# Tuning a minibinder against the methyltransferase RsmD

The starting design was a 64-residue minibinder modelled with its third strand and its helix lying against the target, 16S rRNA (guanine(966)-N(2))-methyltransferase RsmD from Halanaerobiales.

Target sequence, possibly a single domain of the protein: MRIIAGIAGGRKLKSIKGTPTRPTLDRVKESLFSIINFYIPAARVLDLFAGFGSLGLESLSRGAKELLLVEKNKRNIQVIKDNIERCNFSDKAVVLREDVFIFLQNISSNFDLILMDPPYGKNYAARALELIIKNRVIAQDGIVVVEHGVEEEMKEYQSLEFIKSKSYGDTGITIYSAKG

Starting binder: MRIRIRVVKEGDRYYVVASASVPGHGEASEQEPLDDPDSFDEEARARYAARALRYARLLERLLR

Along the strand, binder Glu27 paired backbone to backbone with target Arg97, flanked by contacts from binder His25 and Ser29. On the helix, binder Tyr55, Leu58, Leu59 and Leu62 gathered around target Val94, while binder Arg61 formed a salt bridge with target Glu66.

Every structure here, like every gain, loss or tie, was computed rather than measured. Each trial was built on and compared with the best design so far, called the template.

## 1. Leucine 58 to alanine and leucine 62 to alanine

With both leucines changed to alanine, predicted engagement was severely impaired. Binder Leu58 had rested on the target stretch from Asp91 to Val94, and binder Leu62 on target Glu66, Leu67, Leu68 and Val94. The variant could not be placed reliably. Alanine's methyl group probably left too much of this surface uncovered, although the two substitutions could not be judged separately.

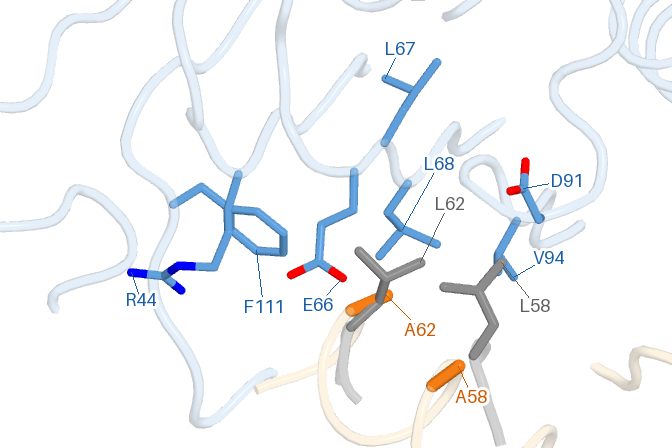
Binder leucines 58 and 62 to alanine near target Glu66, Leu68, Asp91 and Val94, with old side chains gray, new ones orange and target residues blue. Only one of the repeated predictions is pictured each time, with dashes for its possible hydrogen bonds; the text counts only contacts that most of the models share.

## 2. Arginine 64 to lysine

Changing arginine 64 to lysine left predicted affinity about level. The binder's terminal arginine had only grazed target Arg44 and Ser109, and lysine just brushed Ser109. A tie made sense for a substitution that kept the positive charge at the fringe of the interface. The starting design remained the template.

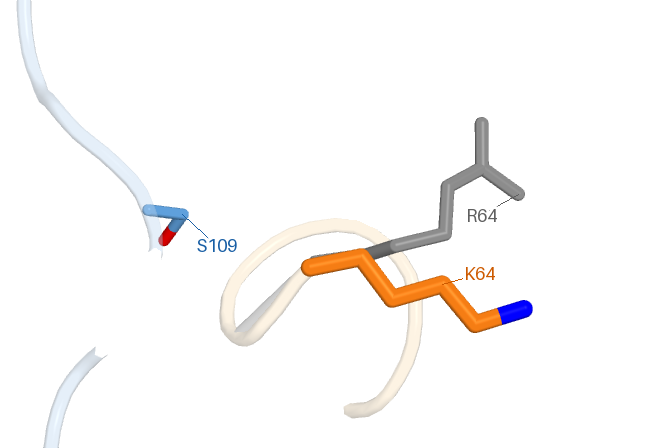
Binder arginine 64 to lysine beside target Ser109.

## 3. Leucine 58 to isoleucine

The isoleucine 58 variant underperformed the template in modelled binding. Isoleucine still reached target Asp91, Lys92 and Val94 but lost Ala93, and binder Leu62 also lost its contact with target Val94. Isoleucine matches leucine in size but branches closer to the backbone, so shape seemed to matter here as well as hydrophobicity.

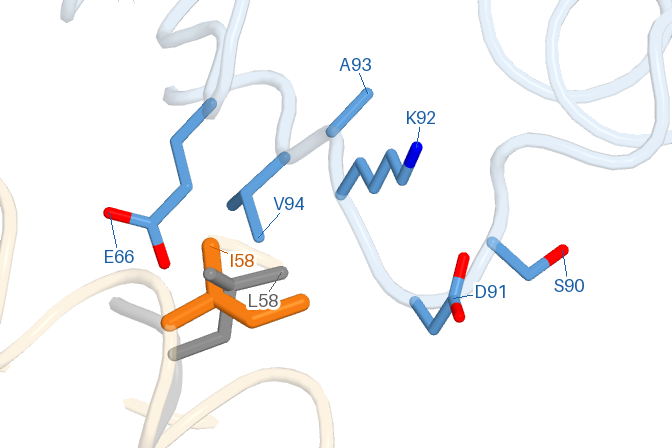
Binder leucine 58 to isoleucine with target Asp91, Lys92, Ala93 and Val94.

## 4. Histidine 25 to phenylalanine

Once phenylalanine replaced histidine 25, the binder was predicted to hold the target more tightly. Histidine had hydrogen-bonded to target Glu98 and leaned against target Phe103, Asn106 and Ile107. Phenylalanine gave up the hydrogen bond, kept the packing and added target Leu96. A nonpolar ring apparently suited this largely hydrophobic patch well enough to outweigh the lost bond. Phe25 was carried forward in the new template.

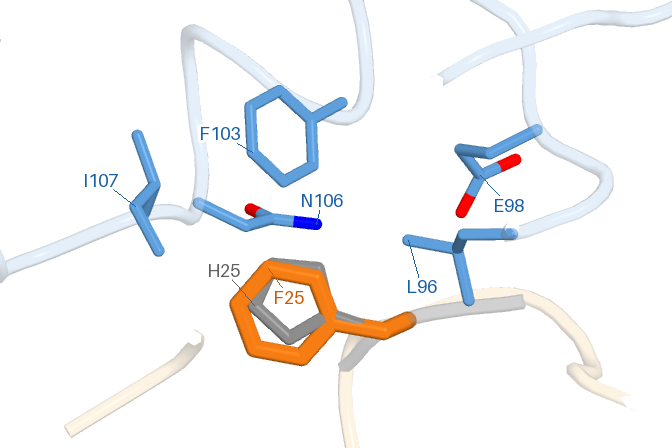
Binder histidine 25 to phenylalanine among target Leu96, Glu98, Phe103, Asn106 and Ile107.

## 5. Glycine 26 to histidine and leucine 63 to tyrosine

With histidine 26 and tyrosine 63 in place, computed engagement was far worse than the template's. Binder Gly26 had made a backbone hydrogen bond to target Glu98. Binder Leu63 had lain against target Ile107, with a backbone hydrogen bond to target Ser109. No dependable bound arrangement emerged for the variant. Either new ring might have crowded the interface, but this trial alone could not say which.

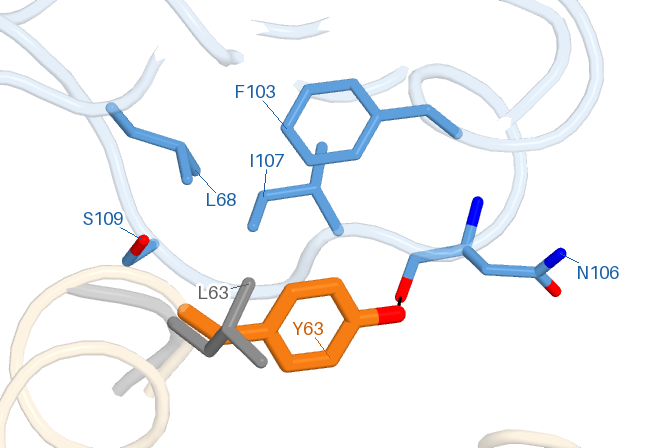
Binder leucine 63 to tyrosine near target Leu68, Phe103, Ile107 and Ser109.

## 6. Serine 29 to lysine

When the binder took on lysine at position 29, its expected engagement was greatly impaired. Serine had hydrogen-bonded to target Lys81 through both backbone and side chain, and lysine kept only the backbone bond. A new hydrogen bond from binder Tyr55 to the backbone of target Val95 did not compensate. Losing the hydroxyl probably hurt, and setting a positive charge beside a target lysine may have added to the cost.

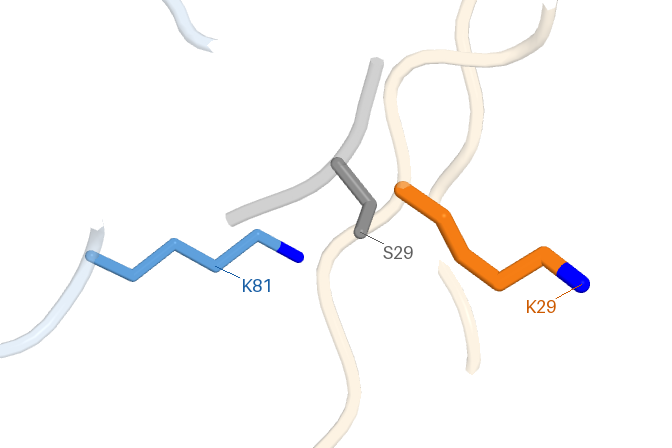
Binder serine 29 to lysine next to target Lys81.

## 7. Leucine 59 to aspartate and leucine 63 to asparagine

Aspartate 59 together with asparagine 63 gave a large loss of predicted affinity. In the template, binder Leu59 had contacted target Val94 and binder Leu63 had contacted target Ile107. The variant's position on the target was uncertain. Polar groups are costly to bury against hydrocarbon side chains, which offered a plausible explanation for the pair without singling out either member.

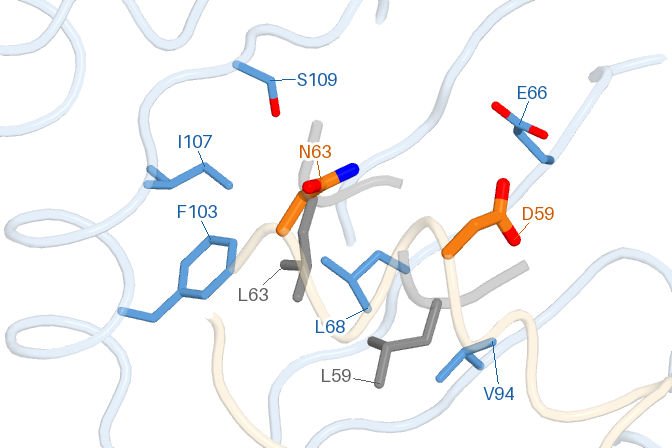
Binder leucine 59 to aspartate and leucine 63 to asparagine, overlaid on the earlier design's pose, with target Val94, Ile107 and Ser109.

## 8. Glutamate 27 to aspartate and leucine 62 to methionine

The variant carrying aspartate 27 and methionine 62 fell far short of the template in predicted binding. Binder Glu27 had paired with the backbone of target Arg97. Binder Leu62 had nestled against target Glu66, Leu67, Leu68 and Val94, its backbone bonding to target Arg44 and Ser109.

Both substitutions looked conservative, yet no convincing complex resulted. Aspartate favors strands less than glutamate does, and methionine is longer and more flexible than leucine, so either could have contributed.

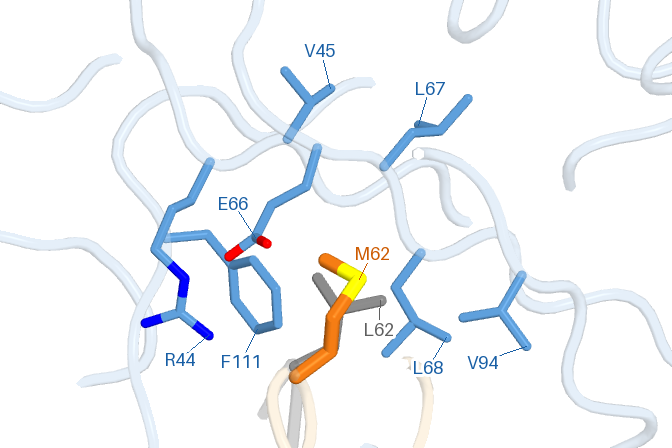
Binder leucine 62 to methionine among target Arg44, Glu66, Leu67, Leu68 and Val94.

## 9. Glycine 24 to asparagine

After glycine 24 became asparagine, the binder was expected to bind more loosely. This loop residue kept its backbone hydrogen bond to target Asn106 and even gained packing against it, so the contacts did not explain the decline. The loop may have needed a backbone conformation that glycine adopts more easily.

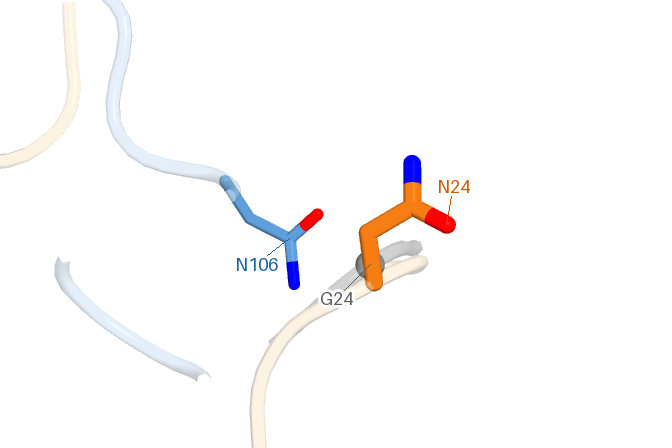
Binder glycine 24 to asparagine beside target Asn106.

## 10. Serine 29 to glutamate

With glutamate in place of serine 29, the target was engaged less well in the prediction. An acid might have seemed a natural partner for target Lys81, but no salt bridge appeared, and only the backbone hydrogen bond survived. Since both charges had now fared worse than serine, its short hydroxyl-bearing side chain looked like the important feature. The milder penalty than lysine's was consistent with avoiding charge repulsion.

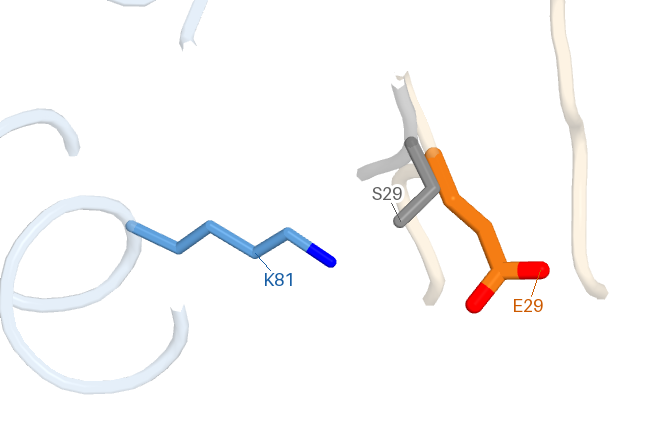
Binder serine 29 to glutamate next to target Lys81.

## 11. Alanine 28 to glutamate and glutamate 30 to arginine

On taking up glutamate 28 and arginine 30, the binder was predicted to engage far more poorly. Both strand positions had been in only glancing contact, binder Ala28 with target Val94, Val95 and Leu96, and binder Glu30 with target Lys81. The variant yielded no trustworthy placement. Glutamate may have been too large and polar for those hydrophobic neighbors, or arginine may have repelled the lysine.

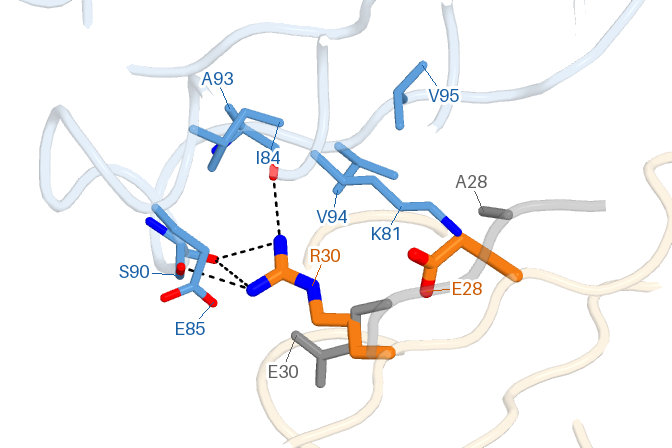
Binder alanine 28 to glutamate and glutamate 30 to arginine near target Lys81, Glu85, Val94 and Val95.

## 12. Phenylalanine 25 to leucine and leucine 59 to aspartate

Combining leucine 25 with aspartate 59 brought a steep drop in computed affinity. The pair removed the ring that had met target Leu96, Phe103, Asn106 and Ile107, and put a charge where binder Leu59 had met target Val94. No reliable binding mode was found. Aspartate 59 had now appeared in two large losses, which made it a suspect, but neither trial isolated it.

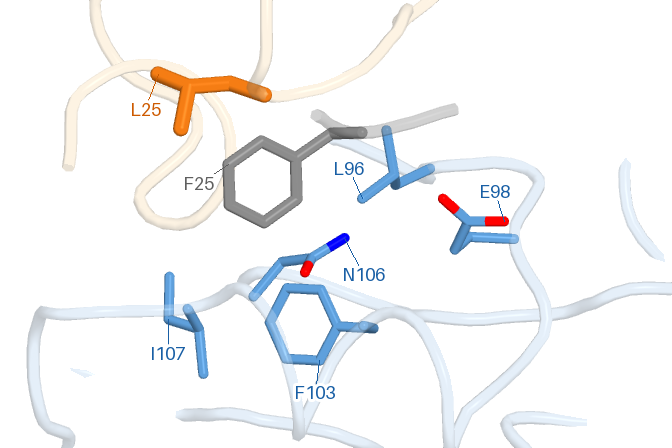
Binder phenylalanine 25 to leucine, overlaid on the earlier design's pose, with target Leu96, Phe103, Asn106 and Ile107.

## 13. Leucine 63 to tyrosine

The tyrosine 63 variant trailed the template by a wide margin in modelled binding. Leucine had fitted against target Ile107 with its backbone bonded to target Ser109, whereas the variant could not be positioned with confidence. This substitution alone was therefore enough for a loss like that in trial 5, leaving the effect of histidine 26 unknown. Tyrosine was probably too bulky or too polar for the site.

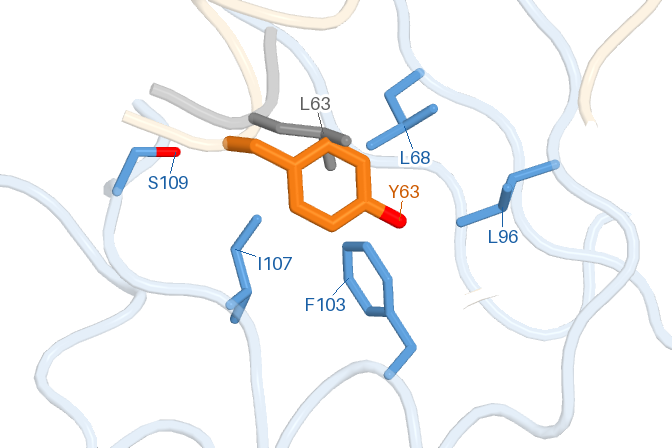
Binder leucine 63 to tyrosine among target Leu68, Leu96, Phe103, Ile107 and Ser109.

## 14. Serine 29 to phenylalanine and arginine 64 to glutamine

Once phenylalanine 29 and glutamine 64 were introduced, the predicted grip loosened. Like the earlier replacements for binder Ser29, phenylalanine kept only the backbone hydrogen bond to target Lys81. Binder Arg64 had made a backbone hydrogen bond to target Ser109 in this template, while glutamine merely skimmed target Arg44 and Ser109. The result fitted a preference for serine, though both substitutions could have played a part.

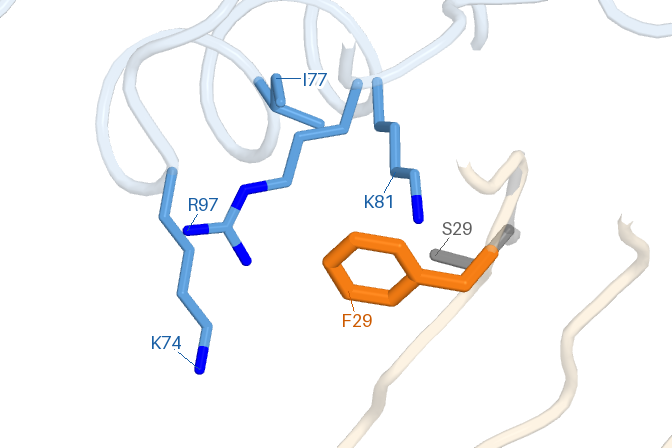
Binder serine 29 to phenylalanine with target Lys74, Ile77, Lys81 and Arg97.

## 15. Valine 16 to alanine

With alanine in place of valine 16, computed engagement was better than the template's. The position lay on the binder's second strand, and neither side chain made steady contact with the target. Elsewhere, binder Leu58 gained packing against target Glu66. The smaller residue may have let the helix settle differently, but the contacts did not establish a mechanism. Ala16 joined Phe25 in the template.

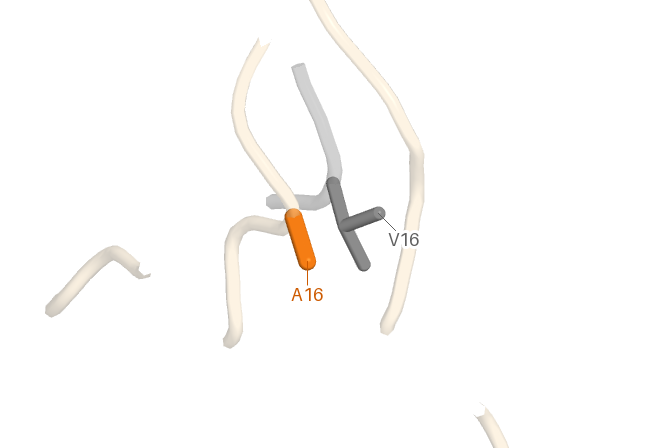
Binder valine 16 to alanine, with no target residue near enough to be drawn.

## 16. Tyrosine 55 to phenylalanine and arginine 64 to lysine

When the binder took on phenylalanine 55 and lysine 64, its predicted engagement was enhanced. The ring still rested on target Val94, and the terminal residue still only brushed target Ser109. A salt bridge appeared between binder Arg54 and target Asp91.

Removing the hydroxyl may have suited the ring's hydrophobic partner. Lysine 64 had been neutral in trial 2, but on a different template, so the gain could only be assigned to the pair. Both substitutions were kept.

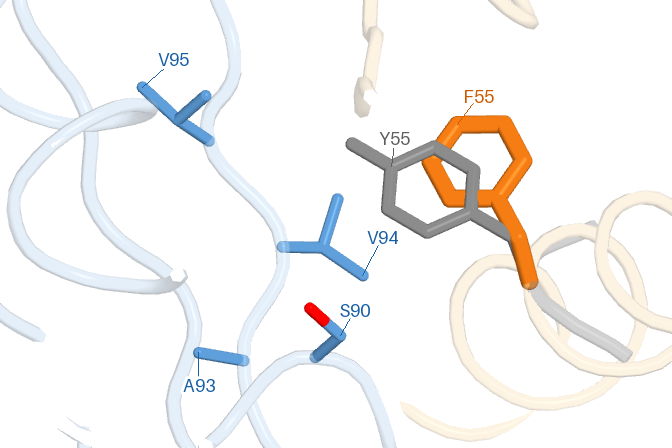
Binder tyrosine 55 to phenylalanine near target Ser90, Ala93, Val94 and Val95.

## The final design and what the predictions favored

The best design came from trial 16, and its predicted binding was far better than the starting design's. It carried valine 16 to alanine, histidine 25 to phenylalanine, tyrosine 55 to phenylalanine and arginine 64 to lysine.

Final binder: MRIRIRVVKEGDRYYAVASASVPGFGEASEQEPLDDPDSFDEEARARYAARALRFARLLERLLK

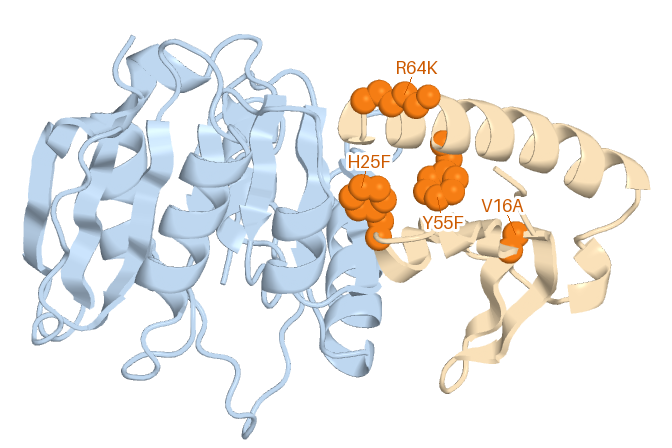
The whole final complex, with the target pale blue, the binder pale orange and the side chains that differ from the start as orange spheres.

The final interface was modelled with confidence. On the helix, the predictions favored hydrophobic side chains around target Val94, supplied by binder Phe55, Leu58 and Leu62, with leucine preferred to isoleucine at 58. Salt bridges bordered that cluster, from binder Arg54 to target Asp91 and from binder Arg61 to target Glu66. Leucine also remained the safest choice at binder positions 59 and 63, although neither was among the final model's steady contacts.

Along the strand, they favored a nonpolar ring at binder position 25, against target Phe103, Asn106 and Ile107, with glycine just before it. Serine was preferred at binder position 29, where it hydrogen-bonded to target Lys81. In the final model, the backbones of binder Glu27 and Ser29 paired with target Arg97 and Val95, respectively, and binder Gln31 hydrogen-bonded to target Gln78 and Asp82. Away from the interface, alanine was favored over valine at binder position 16.

The clearest things to avoid in the binder, by these predictions, were tyrosine at 63, asparagine at 24, and charged or bulky residues at 29. Paired substitutions also argued, less decisively, against shrinking the helix leucines or making them polar.